A minibinder against an Arabidopsis Mediator subunit

The target is a Mediator of RNA polymerase II transcription subunit from Arabidopsis thaliana, or possibly one domain of it.

Target sequence: MENENGDDWREEVFQKLRSMRERYLPHVTDVYQRLADKLNHEESLPQQQRSKHFDKFQSMKTNIEQLIQVLSLRKRNIMPILKDCRWDYYEKRIIYFLITLRTGWEDSTAKAASRSVS

Starting binder sequence: MDFFFDFDDPDDPDVREFMRLYREMNRLIARASRMDPETAERELAALLARLKALYEKIKDDPDPDLKTAVAFAILFVFLALARVRRRRRRRR

Backbone model:
């Protein structure tokens, strides 16, 4: 009895994270890979040849790694401090982030692919 | 840029302290694999303690975003600390 009540919140959080992982992890991973490739290339360059935005992109890479860690949490690693988190709000932030970044990347890709359309 | 959080009052001293700790966290995590593991562990553990203290300070704060942000930062430091501790056990 008490054990089931004690674990209900963790299972609810886990199922929310699983749903978010299924919906967003492929897109997040794609963004991560593109950013990592860009940063790996720039790391091989002398500092004066790097983009002025290099530090910003490095920071974004760290944030995306953190997002992947949250989406990939195993049930046993869902700490009690996460019990009252606003998961609906966090999901909205992920969606906003993905739309903003994918719009930038997709515009680049779409320009190459969709020039014949417009 | 910090896309996870949208605080009600960015000038709130607790929000400003969180943002400082969060930047510290990101710098430390980014460099942890290149640091002496004992030093990395000590610094991550110290940061975890400061984040937990902030969490206790603001746990009843009406800004739910700050509470959530601090909780995620605690999670991230905890996971980074676990990685450093595994690295130390492998005896690099």
């Amino acid at each position: 009895m008490e054990n089931e009540n004690g674990d209900d919140w963790r299972e609810e959080v886990f199922q929310k994270l699983r749903s978010m992982r299924e919906r967003y992890l492929p897109h997040v991973t794609d963004v991560y890979q593109r950013l990592a490739d860009k940063l790996n290339h720039e790391e091989s360059l002398p500092q004066q040849q790097r983009s002025k935005h290099f530090d910003k992109f490095q920071s974004m890479k760290t944030n995306i790694e953190q997002l992947i860690q949250v989406l990939s949490l195993r049930k046993r690693n869902i700490m009690p401090i996460l019990k009252d988190c606003r998961w609906d709000y966090y999901e909205k932030r992920i969606i906003y982030f993905l739309i903003t970044l994918r719009t930038g990347w997709e515009d680049s890709t779409a320009k190459a692919a969709s020039r014949s359309v417009s | 840029m910090d896309f996870f959080f949208d605080f009600d009052d960015p000038d709130d001293p607790d929000v400003r302290e969180f943002m400082r700790l969060y930047r510290e966290m990101n710098r430390l995590i980014a460099r942890a694999s290149r640091m002496d593991p004992e030093t990395a562990e000590r610094e991550l553990a110290a940061l975890l303690a400061r984040l937990k203290a902030l969490y206790e300070k603001i746990k009843d704060d009406p800004d739910p975003d700050l509470k959530t942000a601090v909780a995620f930062a605690i999670l991230f430091v905890f996971l980074a600390l676990a990685r450093v501790r595994r690295r130390r056990r492998r005896r690099r």

All structures and binding outcomes described here are computed predictions, and none comes from an experiment.

The first step makes two changes in the binder's third helix, D65E and F72Y, and is predicted to impair binding severely. In the starting design, F72 lies against the target's L82, W87 and Y90, while D65 only grazes its R86 and Y89. The variant cannot be placed reliably on the target, so its contacts are unknown. A tyrosine hydroxyl may be costly to bury among hydrophobic side chains, but the two changes are not tested apart. The starting design remains the current lead.

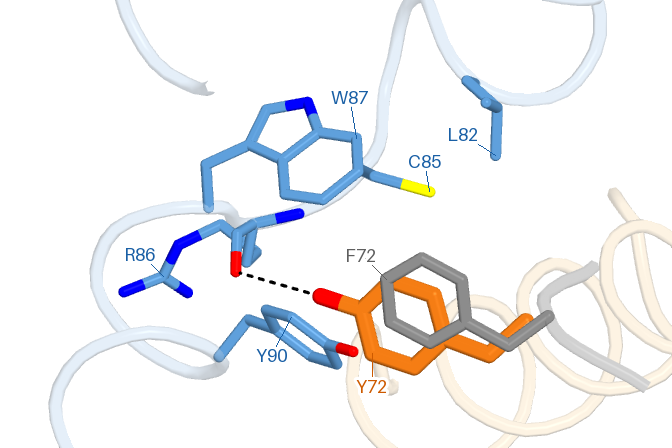
Binder change F72Y beside target L82, W87 and Y90, with the old side chain in gray, the new one in orange and target residues in blue. Throughout, dashed lines are the polar contacts of just the one model drawn; the text follows the consensus of the predictions, so the two can differ.

Next, I29Q in the first helix is disfavored by the calculation. The isoleucine has no lasting contact with the target, whereas the glutamine forms a hydrogen bond to target Q66. The contacts alone do not explain the setback. A new hydrogen bond may fail to repay the cost of stripping water from its partners.

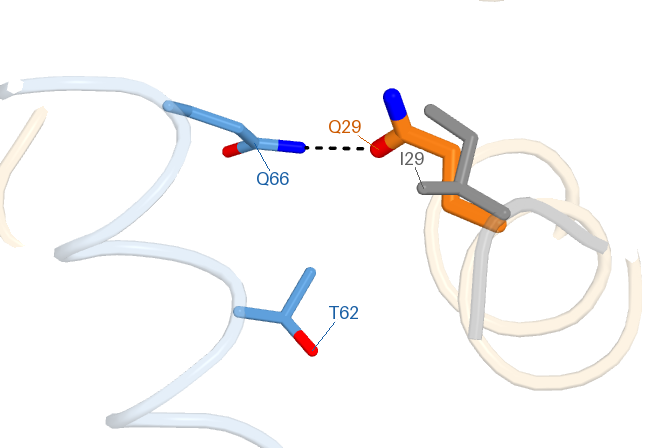
Binder change I29Q beside target T62 and Q66.

L75Q, in the third helix, is predicted to improve binding. The leucine rests on target L73 and M79. Glutamine preserves those contacts, adds target L82, and hydrogen-bonds to the backbone of target N77 and M79. Backbone groups in and beside a loop often lack partners, so an amide that satisfies them without giving up packing is a plausible source of the gain. Contacts also rearrange along the binder's opening loop, where F4 gains target R93 and I94 and F3 loses its hold. This design becomes the current lead.

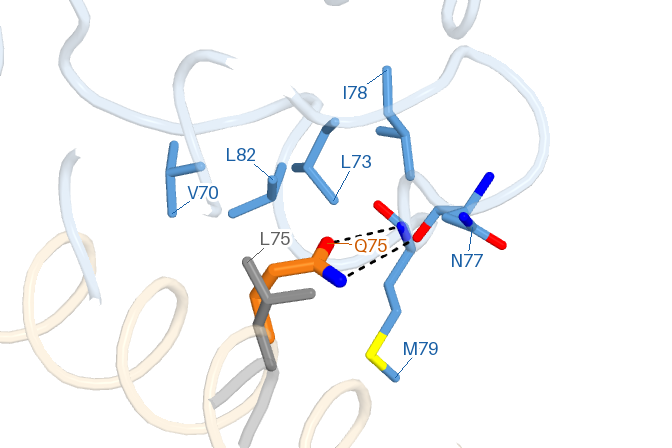
Binder change L75Q among target L73, N77, M79 and L82.

Combining F5W in the opening loop with I29L in the first helix leaves predicted binding about the same. Tryptophan lies against target Y89 and Y90 as phenylalanine does, and leucine, like isoleucine, only brushes target Q66. Neither finds a new partner, and neither is kept.

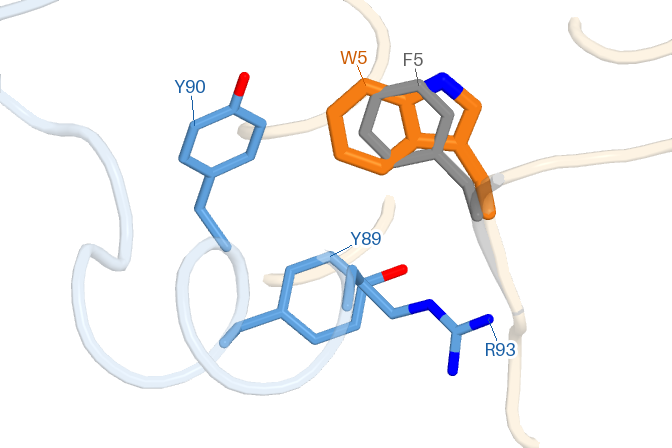
Binder change F5W beside target Y89, Y90 and R93.

The calculation is indifferent to M1S, at the start of the binder chain, paired with A82M in the third helix. Neither position holds a stable contact with the target before or after, which fits the lack of effect. The current lead stands.

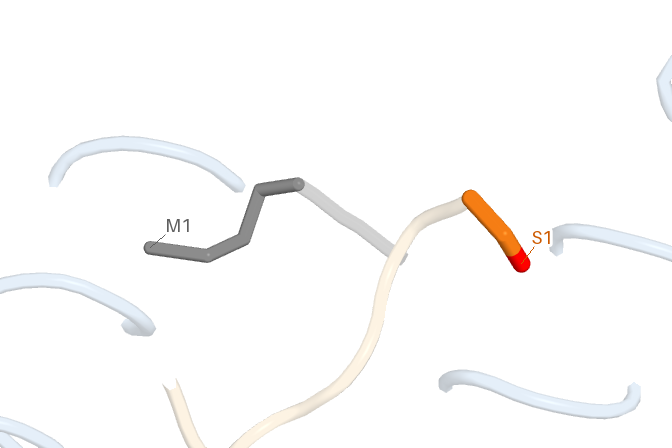
Binder change M1S, with the old binder overlaid on the new pose and no target residue near enough to draw.

D2G in the opening loop and N26D in the first helix are together strongly disfavored by the calculation. D2 makes backbone hydrogen bonds to target S59 and N63, which vanish with glycine, and nearby binder F5 loses target Y89. At binder position 26, aspartate stays against target T62 and adds a hydrogen bond to Q66. Glycine may loosen the loop, or the new charge may be poorly accommodated; this step cannot tell which. Both changes are dropped.

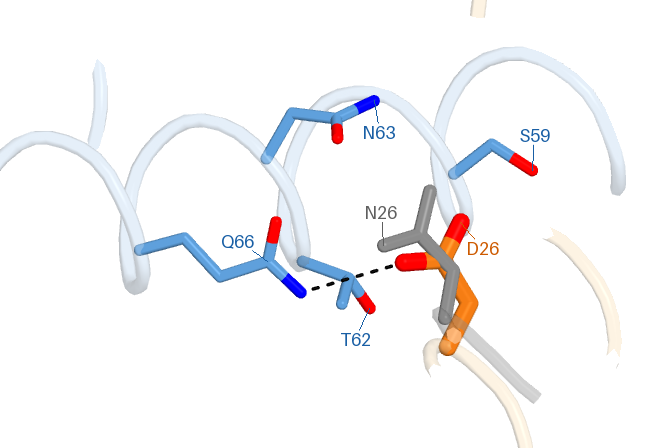
Binder change N26D beside target S59, T62, N63 and Q66.

A71Q and F76E, both in the third helix, are favored by the calculation. Alanine touches only target I81. The longer glutamine retains that contact, reaches target C85, and hydrogen-bonds to D84 and the backbone of I81, while binder K67 gains a salt bridge to the same D84. Glutamate at binder position 76 stays against target Q66 but gives up the ring's contact with V70. The added contacts cluster around Q71, although neither change can be credited alone. Both join Q75 in the current lead.

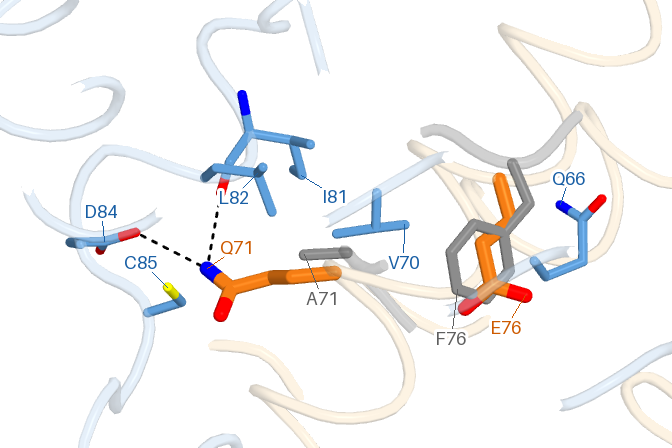
Binder changes A71Q and F76E with target Q66, V70, I81, D84 and C85.

With F7L in the opening loop and D65F in the third helix, binding is predicted to be greatly impaired. Leucine loses the faint contact of F7 with target Y89. The new ring at binder position 65 meets target R93 as well as Y89, but the whole binder shifts, and its F4 loses both packing and a backbone hydrogen bond with R93. The ring may be competing with the loop for that arginine. The pair is discarded.

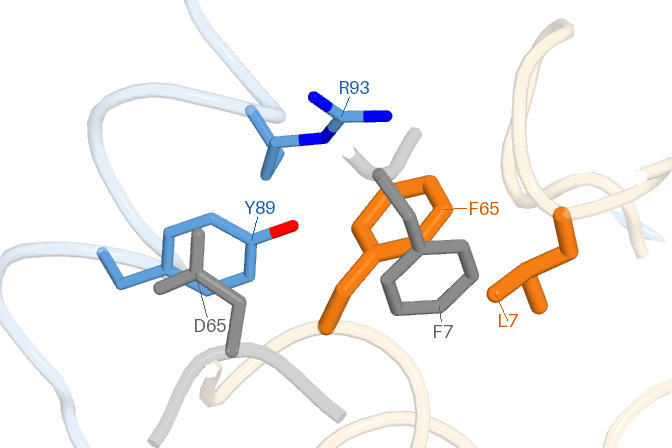
Binder changes D65F and F7L near target Y89 and R93.

The following step, N26S in the first helix with L79V in the third, makes no appreciable difference to predicted binding. Serine keeps the hydrogen bond to target N63 and trades packing on T62 for a hydrogen bond to Q66. Valine scarcely reaches target L73, whereas leucine rests on both L73 and Q69. Polar gains may offset lost packing, or both may matter little. The current lead keeps N26 and L79.

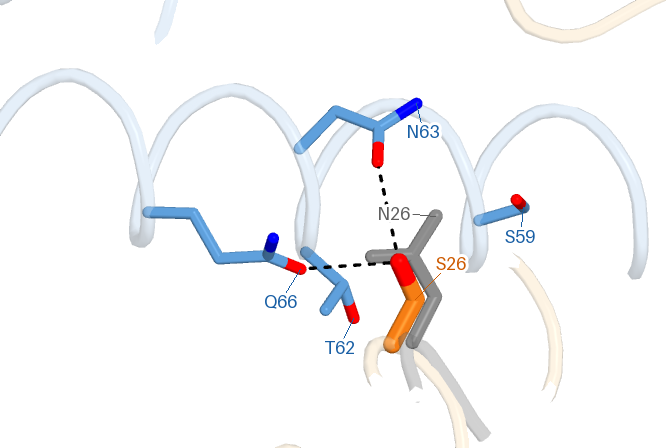
Binder change N26S beside target S59, T62, N63 and Q66.

Two adjacent changes in the third helix, F78L and L79M, are predicted to impair binding. Binder position 78 still meets target M79, while the new methionine holds target L73 but lets go of Q69. Farther away, binder F5 and D6 lose their contacts with target Y89, so the cost may lie partly in the opening loop. Neither change is retained.

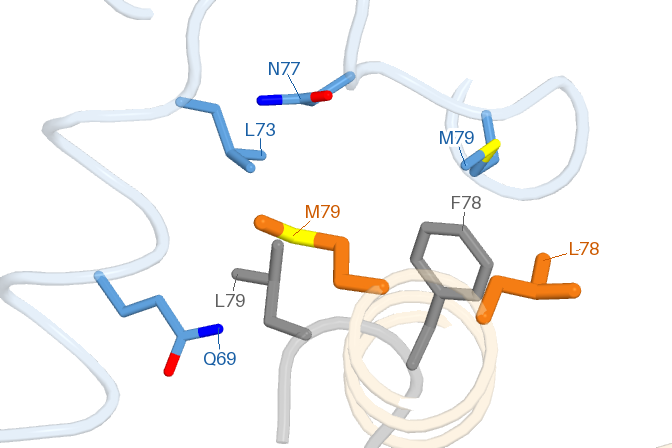
Binder changes F78L and L79M with target Q69, L73, N77 and M79.

Tried alone, F5W is neither favored nor disfavored by the calculation. The larger ring keeps target Y89 and Y90 and extends to R93, yet the extra reach brings no clear return. Phenylalanine appears sufficient here and stays in the current lead.

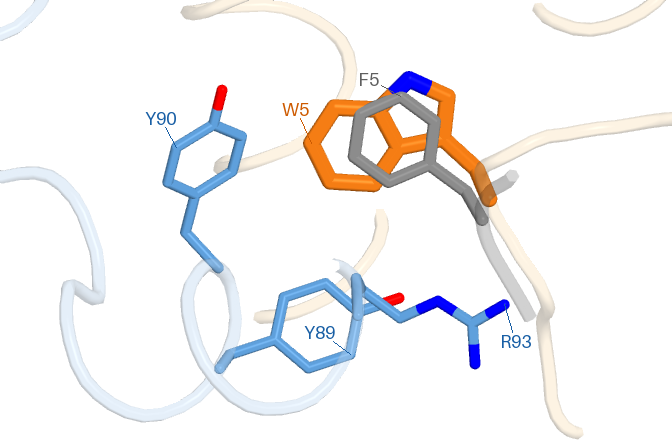
Binder change F5W near target Y89, Y90 and R93.

F72I and F78V replace two rings in the third helix with branched aliphatic side chains, and the step is predicted to improve binding. Isoleucine retains target C85, W87 and Y90 while giving up V70 and L82. Valine still meets target M79, and binder T68 regains contact with target C85. Smaller side chains may let the helix settle more comfortably, though the contacts do not establish this or show which change matters. Both are carried into the current lead.

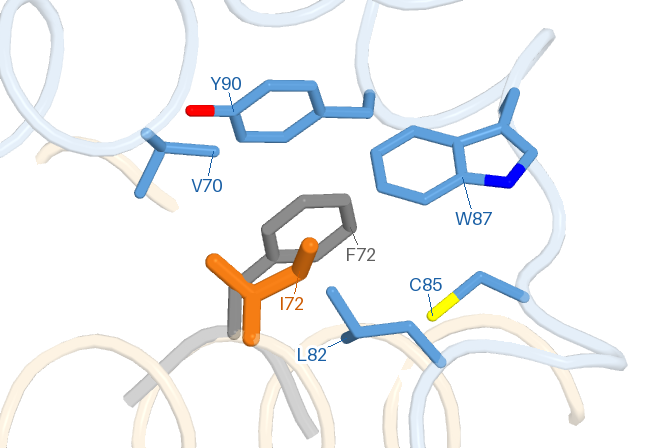
Binder change F72I among target V70, L82, C85, W87 and Y90.

Predicted binding is essentially unchanged by A82Q in the third helix. Like alanine and the methionine tried earlier, glutamine finds no steady partner on the target, suggesting that this position lies outside the working interface. Alanine stays.

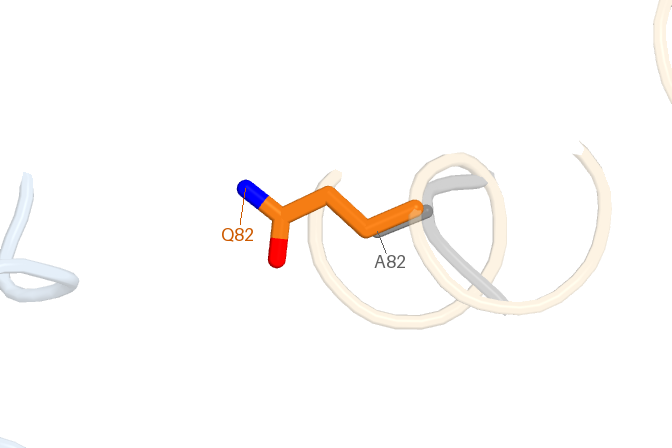
Binder change A82Q, with no target residue near enough to draw.

F3L in the opening loop, together with E76D in the third helix, is disfavored by the calculation. Binder position 3 only skims the target with either side chain. In the current lead, E76 lies against target Q66 and V70; aspartate hydrogen-bonds to Q66 but no longer reaches V70. Binder F4 also loses target L67. The shorter acid may cover this surface less well, though F3L could share the cost. Neither change is adopted.

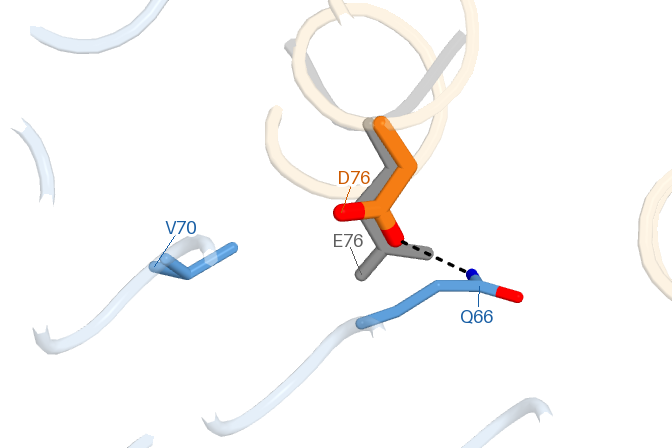
Binder change E76D beside target Q66 and V70.

Pairing I29L in the first helix with Y55E in the second is predicted to impair binding sharply. By now I29 rests on target T62 and Q66, and leucine keeps only a glancing contact with Q66. Glutamate still touches target I81, but sets a charge beside a hydrophobic side chain that tyrosine had covered, a likely penalty. Binder F5 and D6 also release target Y89. The current lead is unchanged.

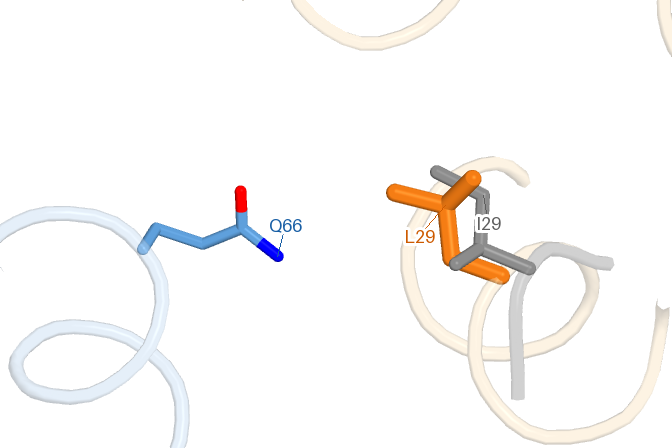
Binder change I29L near target Q66, with the old binder overlaid on the new pose.

When I29L accompanies D6T in the opening loop, the step is disfavored by the calculation. Threonine preserves the backbone hydrogen bond to target Y89 and adds packing and a hydrogen bond with R93. Leucine again loses the fit against target T62 and Q66. That loss is a plausible cause, and would fit the neutral earlier step in which I29 had little contact to lose, but I29L is never tested alone. Both changes are set aside.

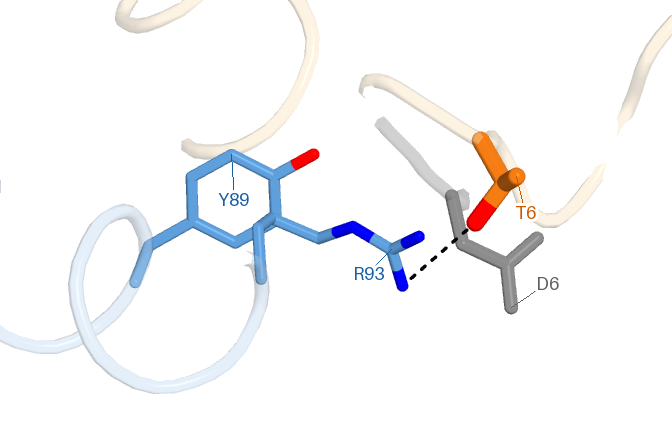
Binder change D6T beside target Y89 and R93.

F3H in the opening loop and Q71I in the third helix leave predicted binding about level. Histidine, like phenylalanine, only grazes target N63. Isoleucine gives up the glutamine's hydrogen bonds and lies against target I81, L82, D84 and C85, while the salt bridge from binder K67 to target D84 disappears. Broader packing may make up for the lost polar contacts. The current lead keeps F3 and Q71.

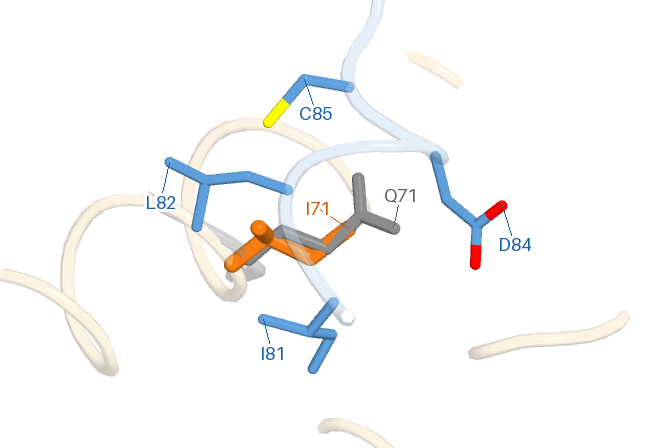
Binder change Q71I among target I81, L82, D84 and C85.

The best design overall carries A71Q, F72I, L75Q, F76E and F78V. It is strongly favored over the starting design by the calculation, and its interface is modelled with confidence.

Final binder sequence: MDFFFDFDDPDDPDVREFMRLYREMNRLIARASRMDPETAERELAALLARLKALYEKIKDDPDPDLKTAVQIAIQEVVLALARVRRRRRRRR

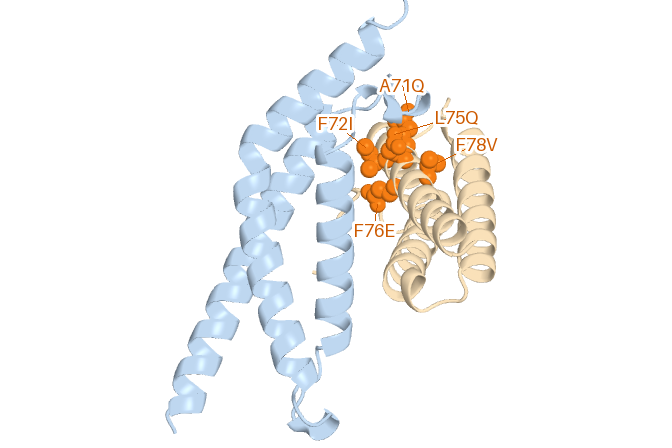
The whole final complex, with the target in pale blue, the binder in pale orange and side chains that differ from the start as orange spheres.

For this target, the predictions favor a binder helix that combines close packing with hydrogen bonds to the target's backbone. The clearest preference is glutamine at binder position 75, reaching the backbone of target N77 and M79. Binder position 71 appears to suit a side chain large enough to span target I81 and C85, either glutamine or isoleucine. Isoleucine at 72 and valine at 78 are favored as a pair, facing target W87 and Y90 and target M79 respectively. Glutamate at binder position 76, against target Q66 and V70, is likewise supported only by paired changes.

Around that helix, the favored design keeps binder I29 against target T62 and Q66, binder Y55 on target I81, and binder L79 on target Q69 and L73. Its opening loop seats F4 among target L67, Y90, I94 and F97 and makes backbone hydrogen bonds to target Y89 and R93. Binder positions 3 and 82 offer little contact, and a larger ring at 5 brings no predicted gain.

The predictions argue against glutamine at binder position 29. With the caution due to paired changes, they also argue against tyrosine at 72, glycine at 2, a bulky ring at 65, acids at 26 or 55, aspartate at 76, leucine at 29 once isoleucine is seated there, and leucine at 78 combined with methionine at 79. An added hydrogen bond to target Q66 is no sign of progress in itself, since it appears in several disfavored designs.